Antibody substitutions at a strand and loop site on BBRPI

An isoleucine set between a serine and a proline marked one loop of BBRPI, a protein from Eubacteriales. That loop and a neighbouring group of strands formed the site for an antibody Fv, made of a heavy and a light variable domain. Every structure and outcome described here was a computer prediction, and none was tested by experiment.

The target, possibly one domain of a larger protein, was: MNNDNRGTISQQGNIMRIDNALVEEVSAPNRATGYLLVSYAVLKPKGMTSIQLLRLNIGRNTVILNSFGLSMCLCDIRKGMWIDSLFSPIMTRSIPPQSSAFLIVARRELKSSVSVTTDRIAMVDVNNNFLYTGNPNNINSQIRFALSNSTTISDRNGNPVSLRSLRPGQMVRVTHANFQTASIPPQTTAFHVQLL

The starting antibody was: VH: QVQLVESGAEVKKPGSSVKVSCKASGGIFKYYDYSWVRQAPGRGLEWMGRFSLQFGTANYAQNFPGRVTITADKSTSTVYMELRSLTSDDTAVYYCARSQDIGAFHVWGQGTMVTVSS VL: AIRMTQSPSTLSASVGDRVTITCRASQTIDTKLAWYQQKPGKAPKLLIYDATKVLSGVPSRFSGSGSGTEFTLTISSLQPDDFATYYCQQGYDEDELTFGQGTRLEIK

Folding the sequences together gives this model.
């Protein structure tokens, strides 16, 4: 199945924009000029999504940045990277169409959208690395957060603390994945837990 | 520079079937639709059906009910068309054609002559 | 199925002439119309898509117009290389693509 994280093309005045295009092919005969063949989403009638190709031509005046806003070599862009781009509304009548890029911002991975839940701790399960929020006496009000080795926990002052230090009744803000299992309680992955 | 290269000419007897291949090279295979279009001698063009690589589905023209199967092999970048229960009316050149948008066939194979005779 | 009717079926013209070929759809197809050129023994070649968009590499003497049910292909100044058969094709009905019957353009 196709990845639905690809963005669509929009236009603002004389500038075309795409966020989250996937690099399908790179031509970099030198450090600064060449092209990127990218794929993006087009919304079709009846709610269908089609993946289409665009060739972005890279010239001497094209700005290429990494996700930190630092200058990047075209030669470091690889198939499978994600880009944002600003480009010319003037396109060739070819298939796929071609346009001149003004800006490329390249990233190695597209990260999932995050959600935020603010609630009281219902229970802490240190042995299995779970944090439950909601009413401790009503499982239907609860969410179970799975913690990984990458999950961070901060106290009110921003200092790192462990899962073992958390107690039922404390108010937390959990930054987590935007999907949940169909279980009761629903489960999702926590990225950050902030004591309030 | 995408190229579509079809398999060679075929001579078939009525009642048999034929399977024509179409190998794509020089481009990205997986985001395109591949159609089969035939042309009887001295006649016009007739769309037979397509296979969509990104959806993994085929659609067939109503004039070929149950007689046409179109498939693809991603590992070899090849699309196949099988036409069954041949009659002399099926004598034609069979083209494969690629589109990114439905109905804009920007790349065509060289054509495969299929002759159906007793 | 959407019927596509071309006129004329055969057209005789001289080098330098302005030539117009028409294509009529049995129902609206918005702008989902392509034009192809085919020479004997060769595969068709796409000239125009979306009724008016001339493909890169096609000579500028070719143009397309129309929407709805009526479409035209125009060659502004006919060249020797333009003697061929021309087909229109609708892509509006994604489940049943159809071609016009063709227009043979011959040297006078």
């Amino acid at each position: 199945m196709n990845n639905d994280n690809r963005g669509t093309i929009s236009q603002q005045g004389n500038i075309m924009r795409i966020d989250n295009a996937l690099v399908e092919e790179v031509s970099a005969p030198n450090r600064a000029t060449g092209y990127l063949l990218v794929s993006y989403a087009v919304l079709k009638p009846k709610g269908m999504t089609s993946i289409q190709l665009l060739r972005l031509n890279i010239g001497r005046n094209t700005v290429i940045l990494n996700s930190f806003g630092l200058s990047m070599c075209l030669c470091d862009i690889r198939k499978g990277m994600w880009i944002d781009s600003l480009f010319s509304p003037i396109m060739t009548r070819s298939i796929p169409p071609q346009s001149s890029a003004f800006l490329i911002v390249a990233r190695r991975e597209l990260k999932s959208s995050v959600s935020v839940t603010t609630d009281r701790i219902a229970m802490v399960d240190v042995n299995n690395n779970f944090l439950y929020t909601g009413n401790p006496n009503n499982i239907n009000s609860q969410i179970r957060f799975a913690l990984s080795n990458s999950t961070t926990i901060s106290d009110r002052n921003g200092n790192p603390v462990s899962l073992r230090s958390l107690r039922p009744g404390q108010m937390v803000r959990v930054t987590h994945a935007n999907f949940q299992t169909a279980s009761i309680p629903p489960q999702t992955t926590a990225f950050h837990v902030q004591l309030l | 520079q995408v190229q579509l290269v079809e398999s060679g000419a075929e001579v078939k007897k009525p009642g048999s079937s034929v399977k024509v291949s179409c190998k794509a090279s020089g481009g990205i295979f997986k985001y395109y639709d591949y159609s089969w279009v035939r042309q009887a001698p001295g006649r016009g063009l007739e769309w037979m059906g397509r296979f969509s690589l990104q959806f993994g589905t085929a659609n067939y023209a109503q004039n070929f009910p149950g007689r046409v199967t179109i498939t693809a092999d991603k590992s070899t970048s090849t699309v196949y068309m099988e036409l069954r229960s041949l009659t002399s009316d099926d004598t034609a050149v069979y083209y494969c054609a690629r589109s990114q948008d439905i109905g804009a066939f920007h790349v065509w194979g060289q054509g495969t002559m299929v002759t159906v005779s007793s | 199925a959407i019927r596509m009717t071309q006129s004329p079926s055969t057209l005789s013209a001289s080098v330098g002439d302005r030539v117009t070929i028409t294509c009529r759809a049995s129902q609206t197809i918005d702008t989902k119309l392509a034009w192809y050129q085919q020479k004997p023994g060769k595969a068709p070649k796409l000239l125009i898509y979306d009724a008016t968009k001339v493909l890169s590499g096609v000579p500028s003497r070719f143009s397309g117009s129309g929407s709805g049910t009526e479409f035209t292909l125009t060659i502004s100044s006919l060249q020797p290389d333009d003697f061929a058969t021309y087909y229109c094709q609708q892509g509006y009905d994604e489940d049943e693509l159809t071609f016009g019957q063709g227009t043979r353009l011959e040297i006078k």

Residues were numbered sequentially along each chain. Each round altered the template, meaning the best design up to that point, and was judged against it.

The first round made light E94D, and the prediction was that binding stayed about the same. In CDR-L3, the glutamate had formed a salt bridge with target K44. Aspartate, one carbon shorter, made no steady contact, so this bridge seemed to contribute little. The template was unchanged.

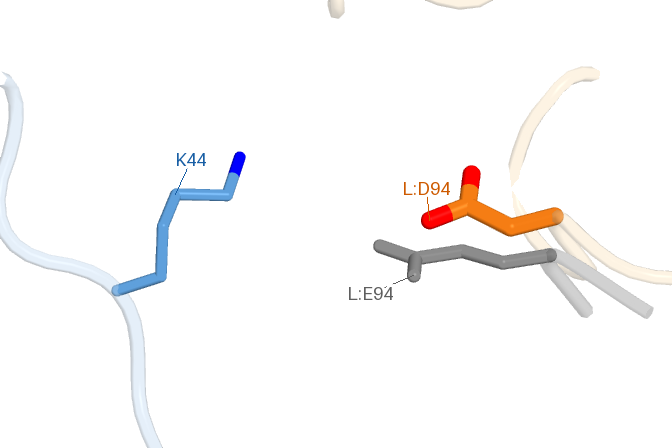
Light E94D is shown near target K44, with the old side chain gray, the new one orange and target residues blue. Only one of the repeated predictions is pictured each time, with dashes for its possible hydrogen bonds; the text follows the consensus of the predictions, so the two can differ.

Heavy F55L came next, and predicted affinity was essentially flat. The CDR-H2 phenylalanine had rested against target M48, whereas the smaller leucine found no lasting partner. Heavy I28 and Y31 also lost their packing on target L53. These contacts appeared dispensable, but with nothing gained the substitution was dropped.

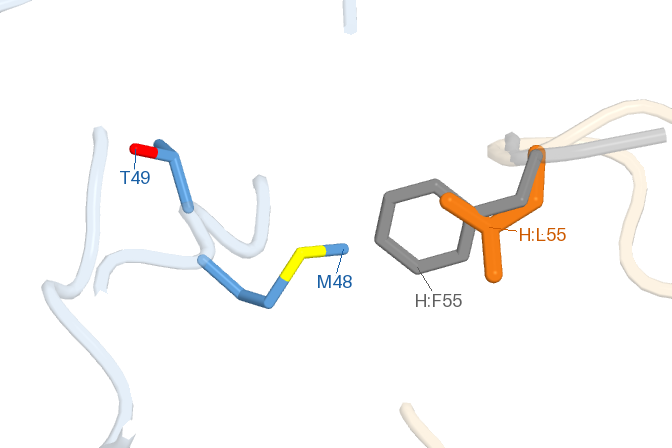
Heavy F55L is shown with target M48 and T49.

In round three, incorporating light L55K was predicted to reduce affinity. This CDR-L2 leucine had packed against target I95, the loop isoleucine, while lysine only grazed target R93. The likely cost was giving up a hydrophobic contact and placing a positive charge near an arginine. Leucine stayed.

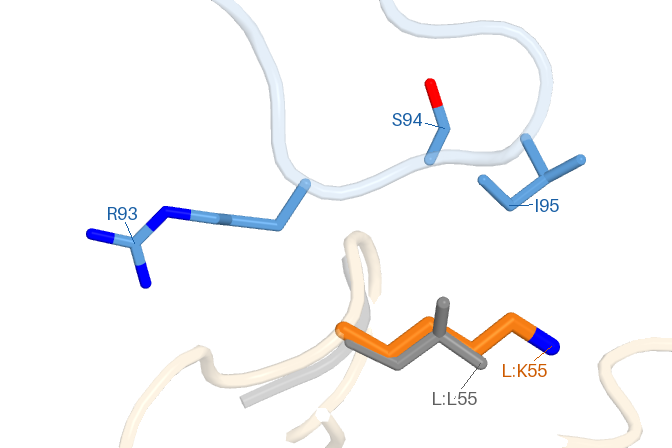
Light L55K is shown beside target R93, S94 and I95.

With heavy Y32W, the modelled antibody held the target more firmly. The CDR-H1 tyrosine had packed on target L53 in a strand, and tryptophan kept that contact while also reaching target I95. Its larger ring system probably joined strand and loop into one hydrophobic patch, outweighing the contact that heavy I28 lost with L53. This design became the template.

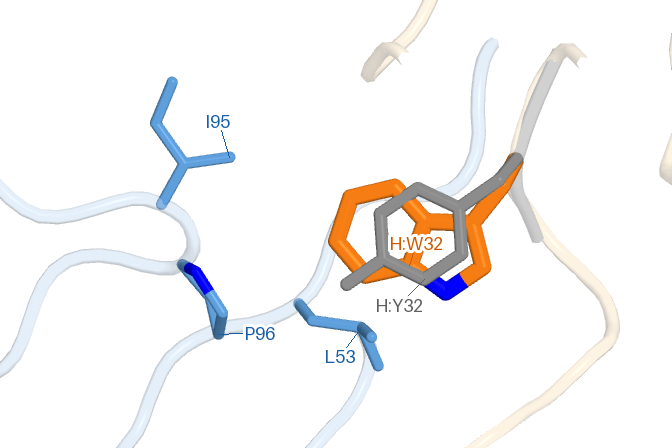
Heavy Y32W is shown with target L53, I95 and P96.

Round five combined heavy F55R/I102D, and the expectation was stronger binding. Arginine only brushed target M48 and T49, where phenylalanine had packed on M48, and position 102 in CDR-H3 had no steady target contact before or after. Heavy I28 gained packing on target L37, while heavy Q100 lost it on target Q52. The contacts did not explain the gain, and neither substitution could be credited alone. Both entered the template.

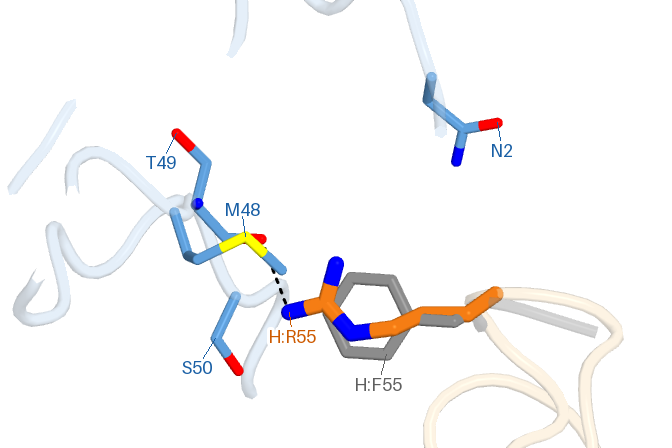
Heavy F55R is shown with target N2, M48, T49 and S50.

For heavy Y31L, in round six, predicted affinity fell sharply. This CDR-H1 tyrosine had hydrogen-bonded to target R6 and E24 and packed against both, as well as target S39 and I51. Leucine had neither the hydroxyl nor the broad ring, and the variant could not be placed on the target with confidence. Tyrosine apparently helped to anchor this template, and it was retained.

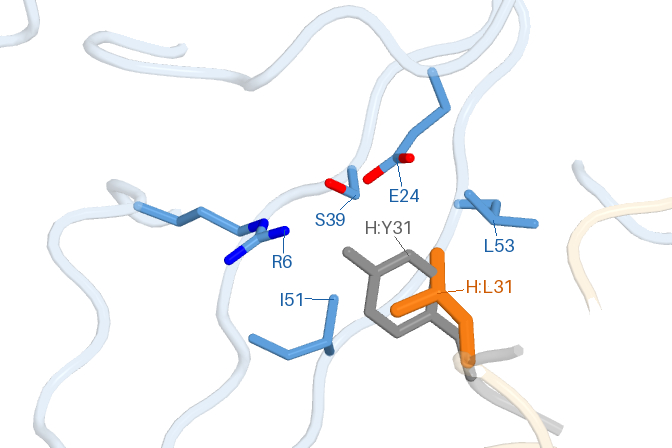
Heavy Y31L is shown with target R6, E24, S39, I51 and L53.

Incorporating heavy R98W/light L55H was predicted to reduce affinity greatly. Heavy R98, in CDR-H3, had made only glancing contact with target I95, and light L55 had packed against it. No reliable binding arrangement emerged for the variant. A bulky tryptophan and a more polar histidine might each have disturbed the surroundings of I95, but their effects could not be separated. Both were discarded.

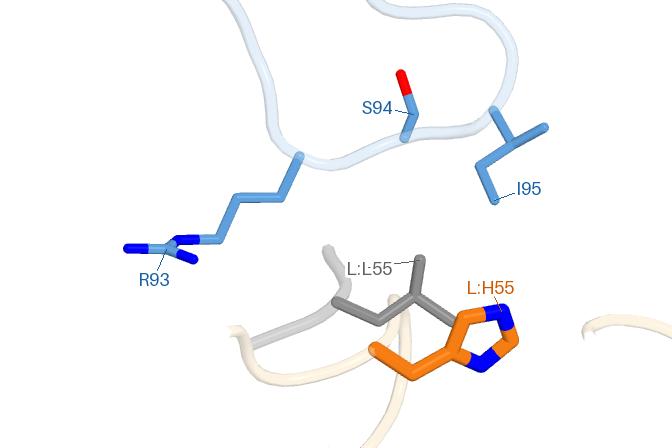
Light L55H is shown beside target R93, S94 and I95.

With heavy W32M, the antibody was computed to hold the target far less firmly. In the template, tryptophan lay against target L53, I95 and P96, but methionine reached only L53. Heavy Q100 moved from target I95 to Q52, and heavy Y31 lost target S39, although heavy I28 regained L53. Like the original tyrosine, methionine missed the loop, suggesting that this position needed breadth as well as hydrophobicity. Tryptophan stayed.

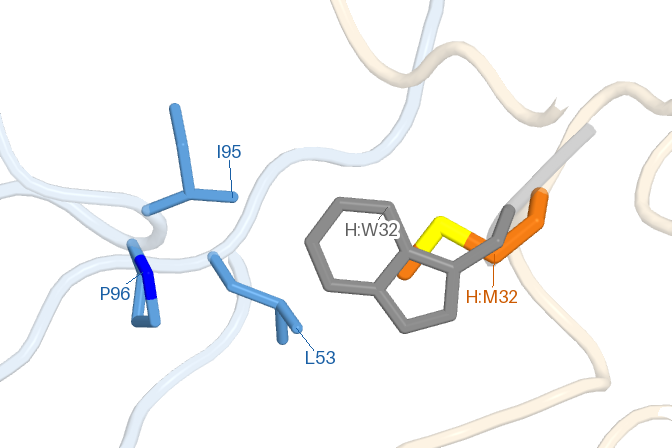
Heavy W32M is shown with target L53, I95 and P96.

Round nine tried light K32D, and the forecast was for little change in binding. Neither residue at this CDR-L1 position touched the target steadily, which probably explained why reversing the charge mattered so little. Heavy Y31 lost its packing on target S39 without evident cost. The template stood.

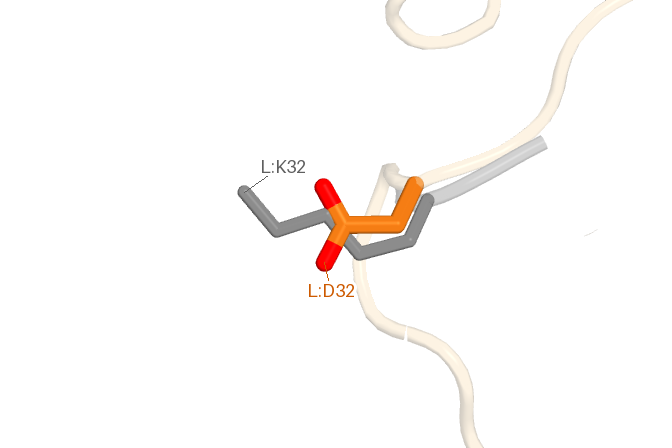
Light K32D is shown, with no target residue close enough to be drawn.

Light K53R left predicted affinity about level. The CDR-L2 lysine had packed against target R93, and arginine made only a faint contact there. Packing between two positively charged side chains was presumably worth little to begin with. The substitution was not kept.

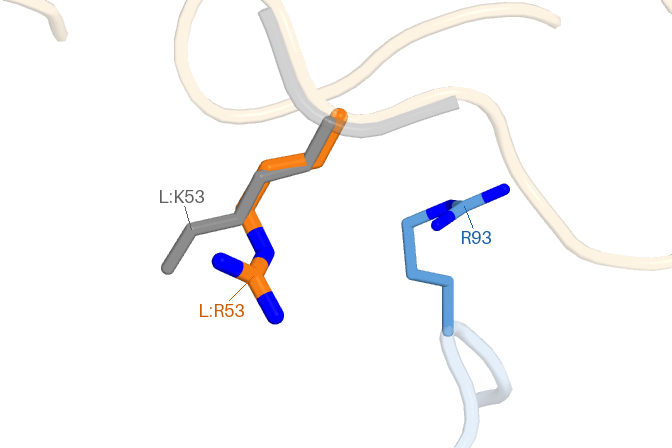
Light K53R is shown with target R93.

In round eleven, incorporating heavy Y31L/F105M was not expected to alter affinity much. Leucine packed on target E24, I51 and L53 but lacked the tyrosine's hydrogen bonds, and position 105 in CDR-H3 had no steady target contact in either form. Heavy K30 gained a salt bridge with target E24, while light S56 lost its backbone hydrogen bond to target R93 and its packing on S94. Since Y31L alone had fared so poorly, F105M seemed to compensate, showing that the tyrosine's importance depended on context. The template was unchanged.

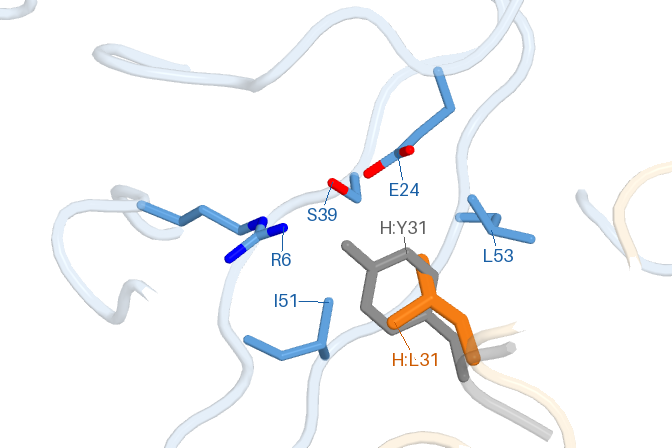
Heavy Y31L, from the paired substitution, is shown with target R6, E24, S39, I51 and L53.

With heavy Y31R, the modelled antibody held the target much less firmly. The tyrosine's hydrogen bonds and packing gave way to a complex with no trustworthy orientation. Arginine might in principle have paired with target E24, but it would also have brought positive charge near target R6 and offered no aromatic ring to target I51. Tyrosine was again retained.

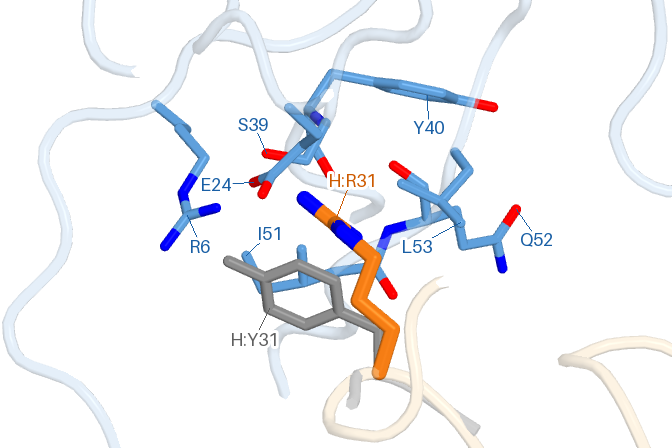
Heavy Y31R, laid onto the earlier design's pose, is shown with target R6, E24, S39, Y40, I51, Q52 and L53.

Round thirteen made heavy F105M alone, and the prediction was tighter binding. Neither phenylalanine nor methionine contacted the target steadily, but the salt bridge from heavy K30 to target E24 appeared, as it had in round eleven. The effect was presumably indirect, perhaps a small shift in how the binding loops sat, and the contacts did not reveal how it arose. This design became the template.

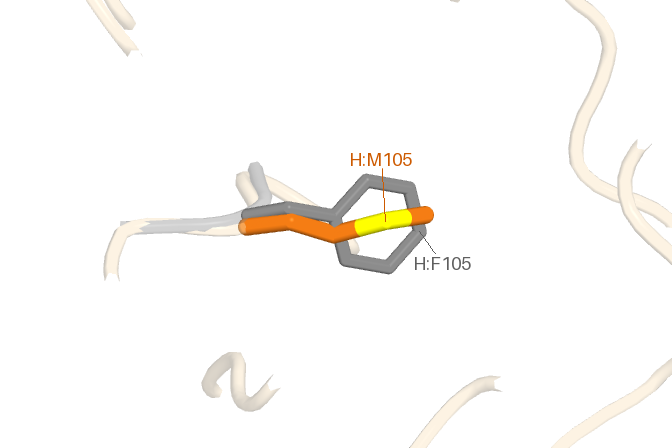
Heavy F105M is shown, with no target residue near enough to be drawn.

For heavy D101R, computed affinity went down. In the template, this CDR-H3 aspartate formed a salt bridge with target K44 and a hydrogen bond with target S50. Arginine lost both and merely skimmed K44, probably because like charges repelled. New packing of light Y49 on target R93 did not make up the difference, and aspartate stayed.

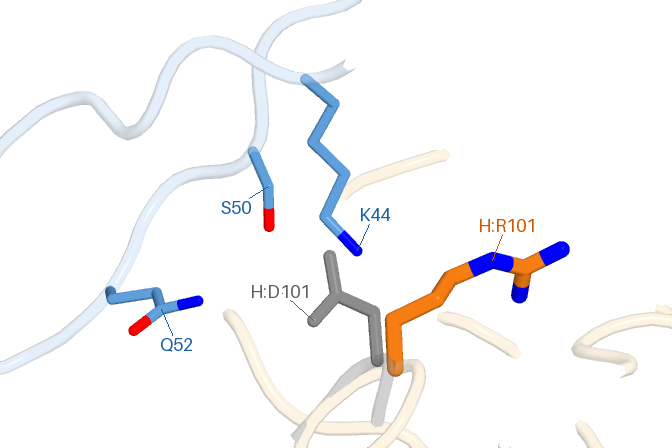
Heavy D101R is shown with target K44, S50 and Q52.

Incorporating heavy D101E was predicted to leave affinity much as it was. Glutamate preserved both the bridge to target K44 and the bond to target S50. Heavy R55 gained a hydrogen bond to the backbone of target T49 but also came close to the like charge of K44. Taken with D101R, this suggested that negative charge mattered more here than length. The template stood.

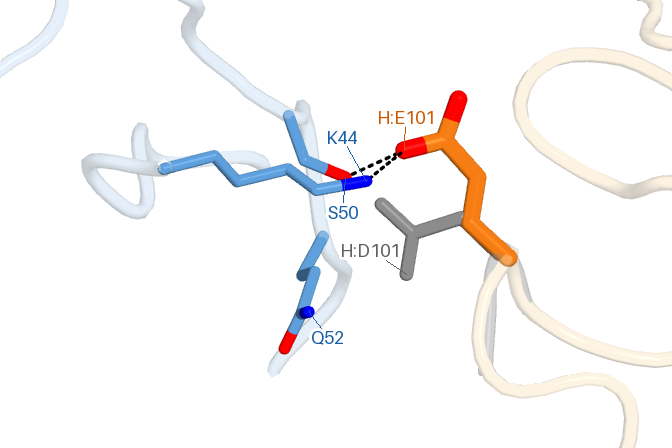
Heavy D101E is shown with target K44, S50 and Q52.

With light L55W, the antibody was expected to hold the target less firmly. Tryptophan kept the leucine's packing on target I95 and added target S94, so the contacts alone did not explain the decline. Considered alongside lysine, it suggested that the position preferred a hydrophobic side chain of modest size. Leucine stayed.

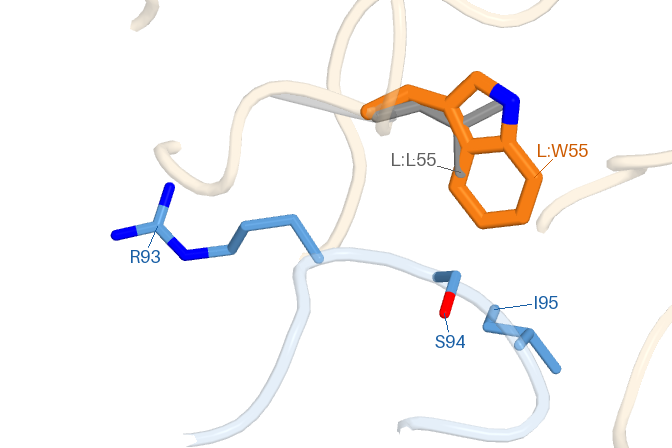
Light L55W is shown beside target R93, S94 and I95.

The best design was therefore the one from round thirteen, carrying heavy Y32W/F55R/I102D/F105M and the original light chain. It was predicted to bind far better than the starting antibody, with a confidently modelled interface.

Its sequence was: VH: QVQLVESGAEVKKPGSSVKVSCKASGGIFKYWDYSWVRQAPGRGLEWMGRFSLQRGTANYAQNFPGRVTITADKSTSTVYMELRSLTSDDTAVYYCARSQDDGAMHVWGQGTMVTVSS VL: AIRMTQSPSTLSASVGDRVTITCRASQTIDTKLAWYQQKPGKAPKLLIYDATKVLSGVPSRFSGSGSGTEFTLTISSLQPDDFATYYCQQGYDEDELTFGQGTRLEIK

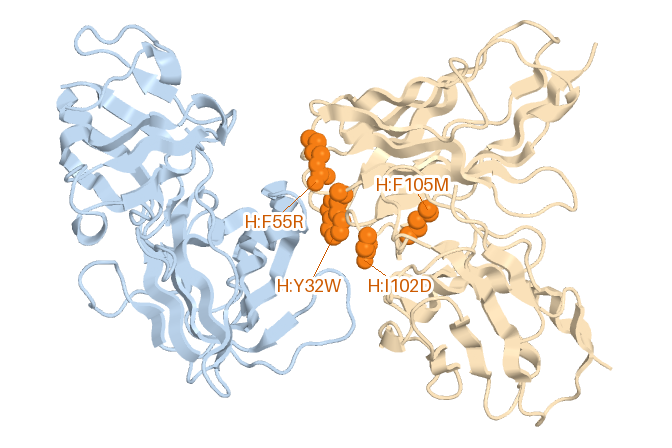
The whole final complex is shown with the target pale blue, the antibody pale orange and the side chains that differ from the start as orange spheres.

Overall, the predictions favored a binder that enclosed target I95 and tied its loop to the strands. Tryptophan at heavy 32 spanned target L53, I95 and P96, while leucine at light 55 met I95 together with light Y49 and heavy Q100 and H106. On the strands, the models preferred tyrosine at heavy 31, bonding to target E24 and nearby R6, and an acid of either length at heavy 101, facing target K44 and S50. Methionine at heavy 105 and the heavy R55/D102 pair were also favored, despite making no firm target contact.

The predictions argued against a smaller side chain at heavy 32, positive charge at heavy 31, heavy 101 or light 55, extra bulk at light 55, and the heavy R98W/light L55H pair. Leucine at heavy 31 was tolerated only alongside heavy M105. The substitutions tried at light 32, 53 and 94 made little difference.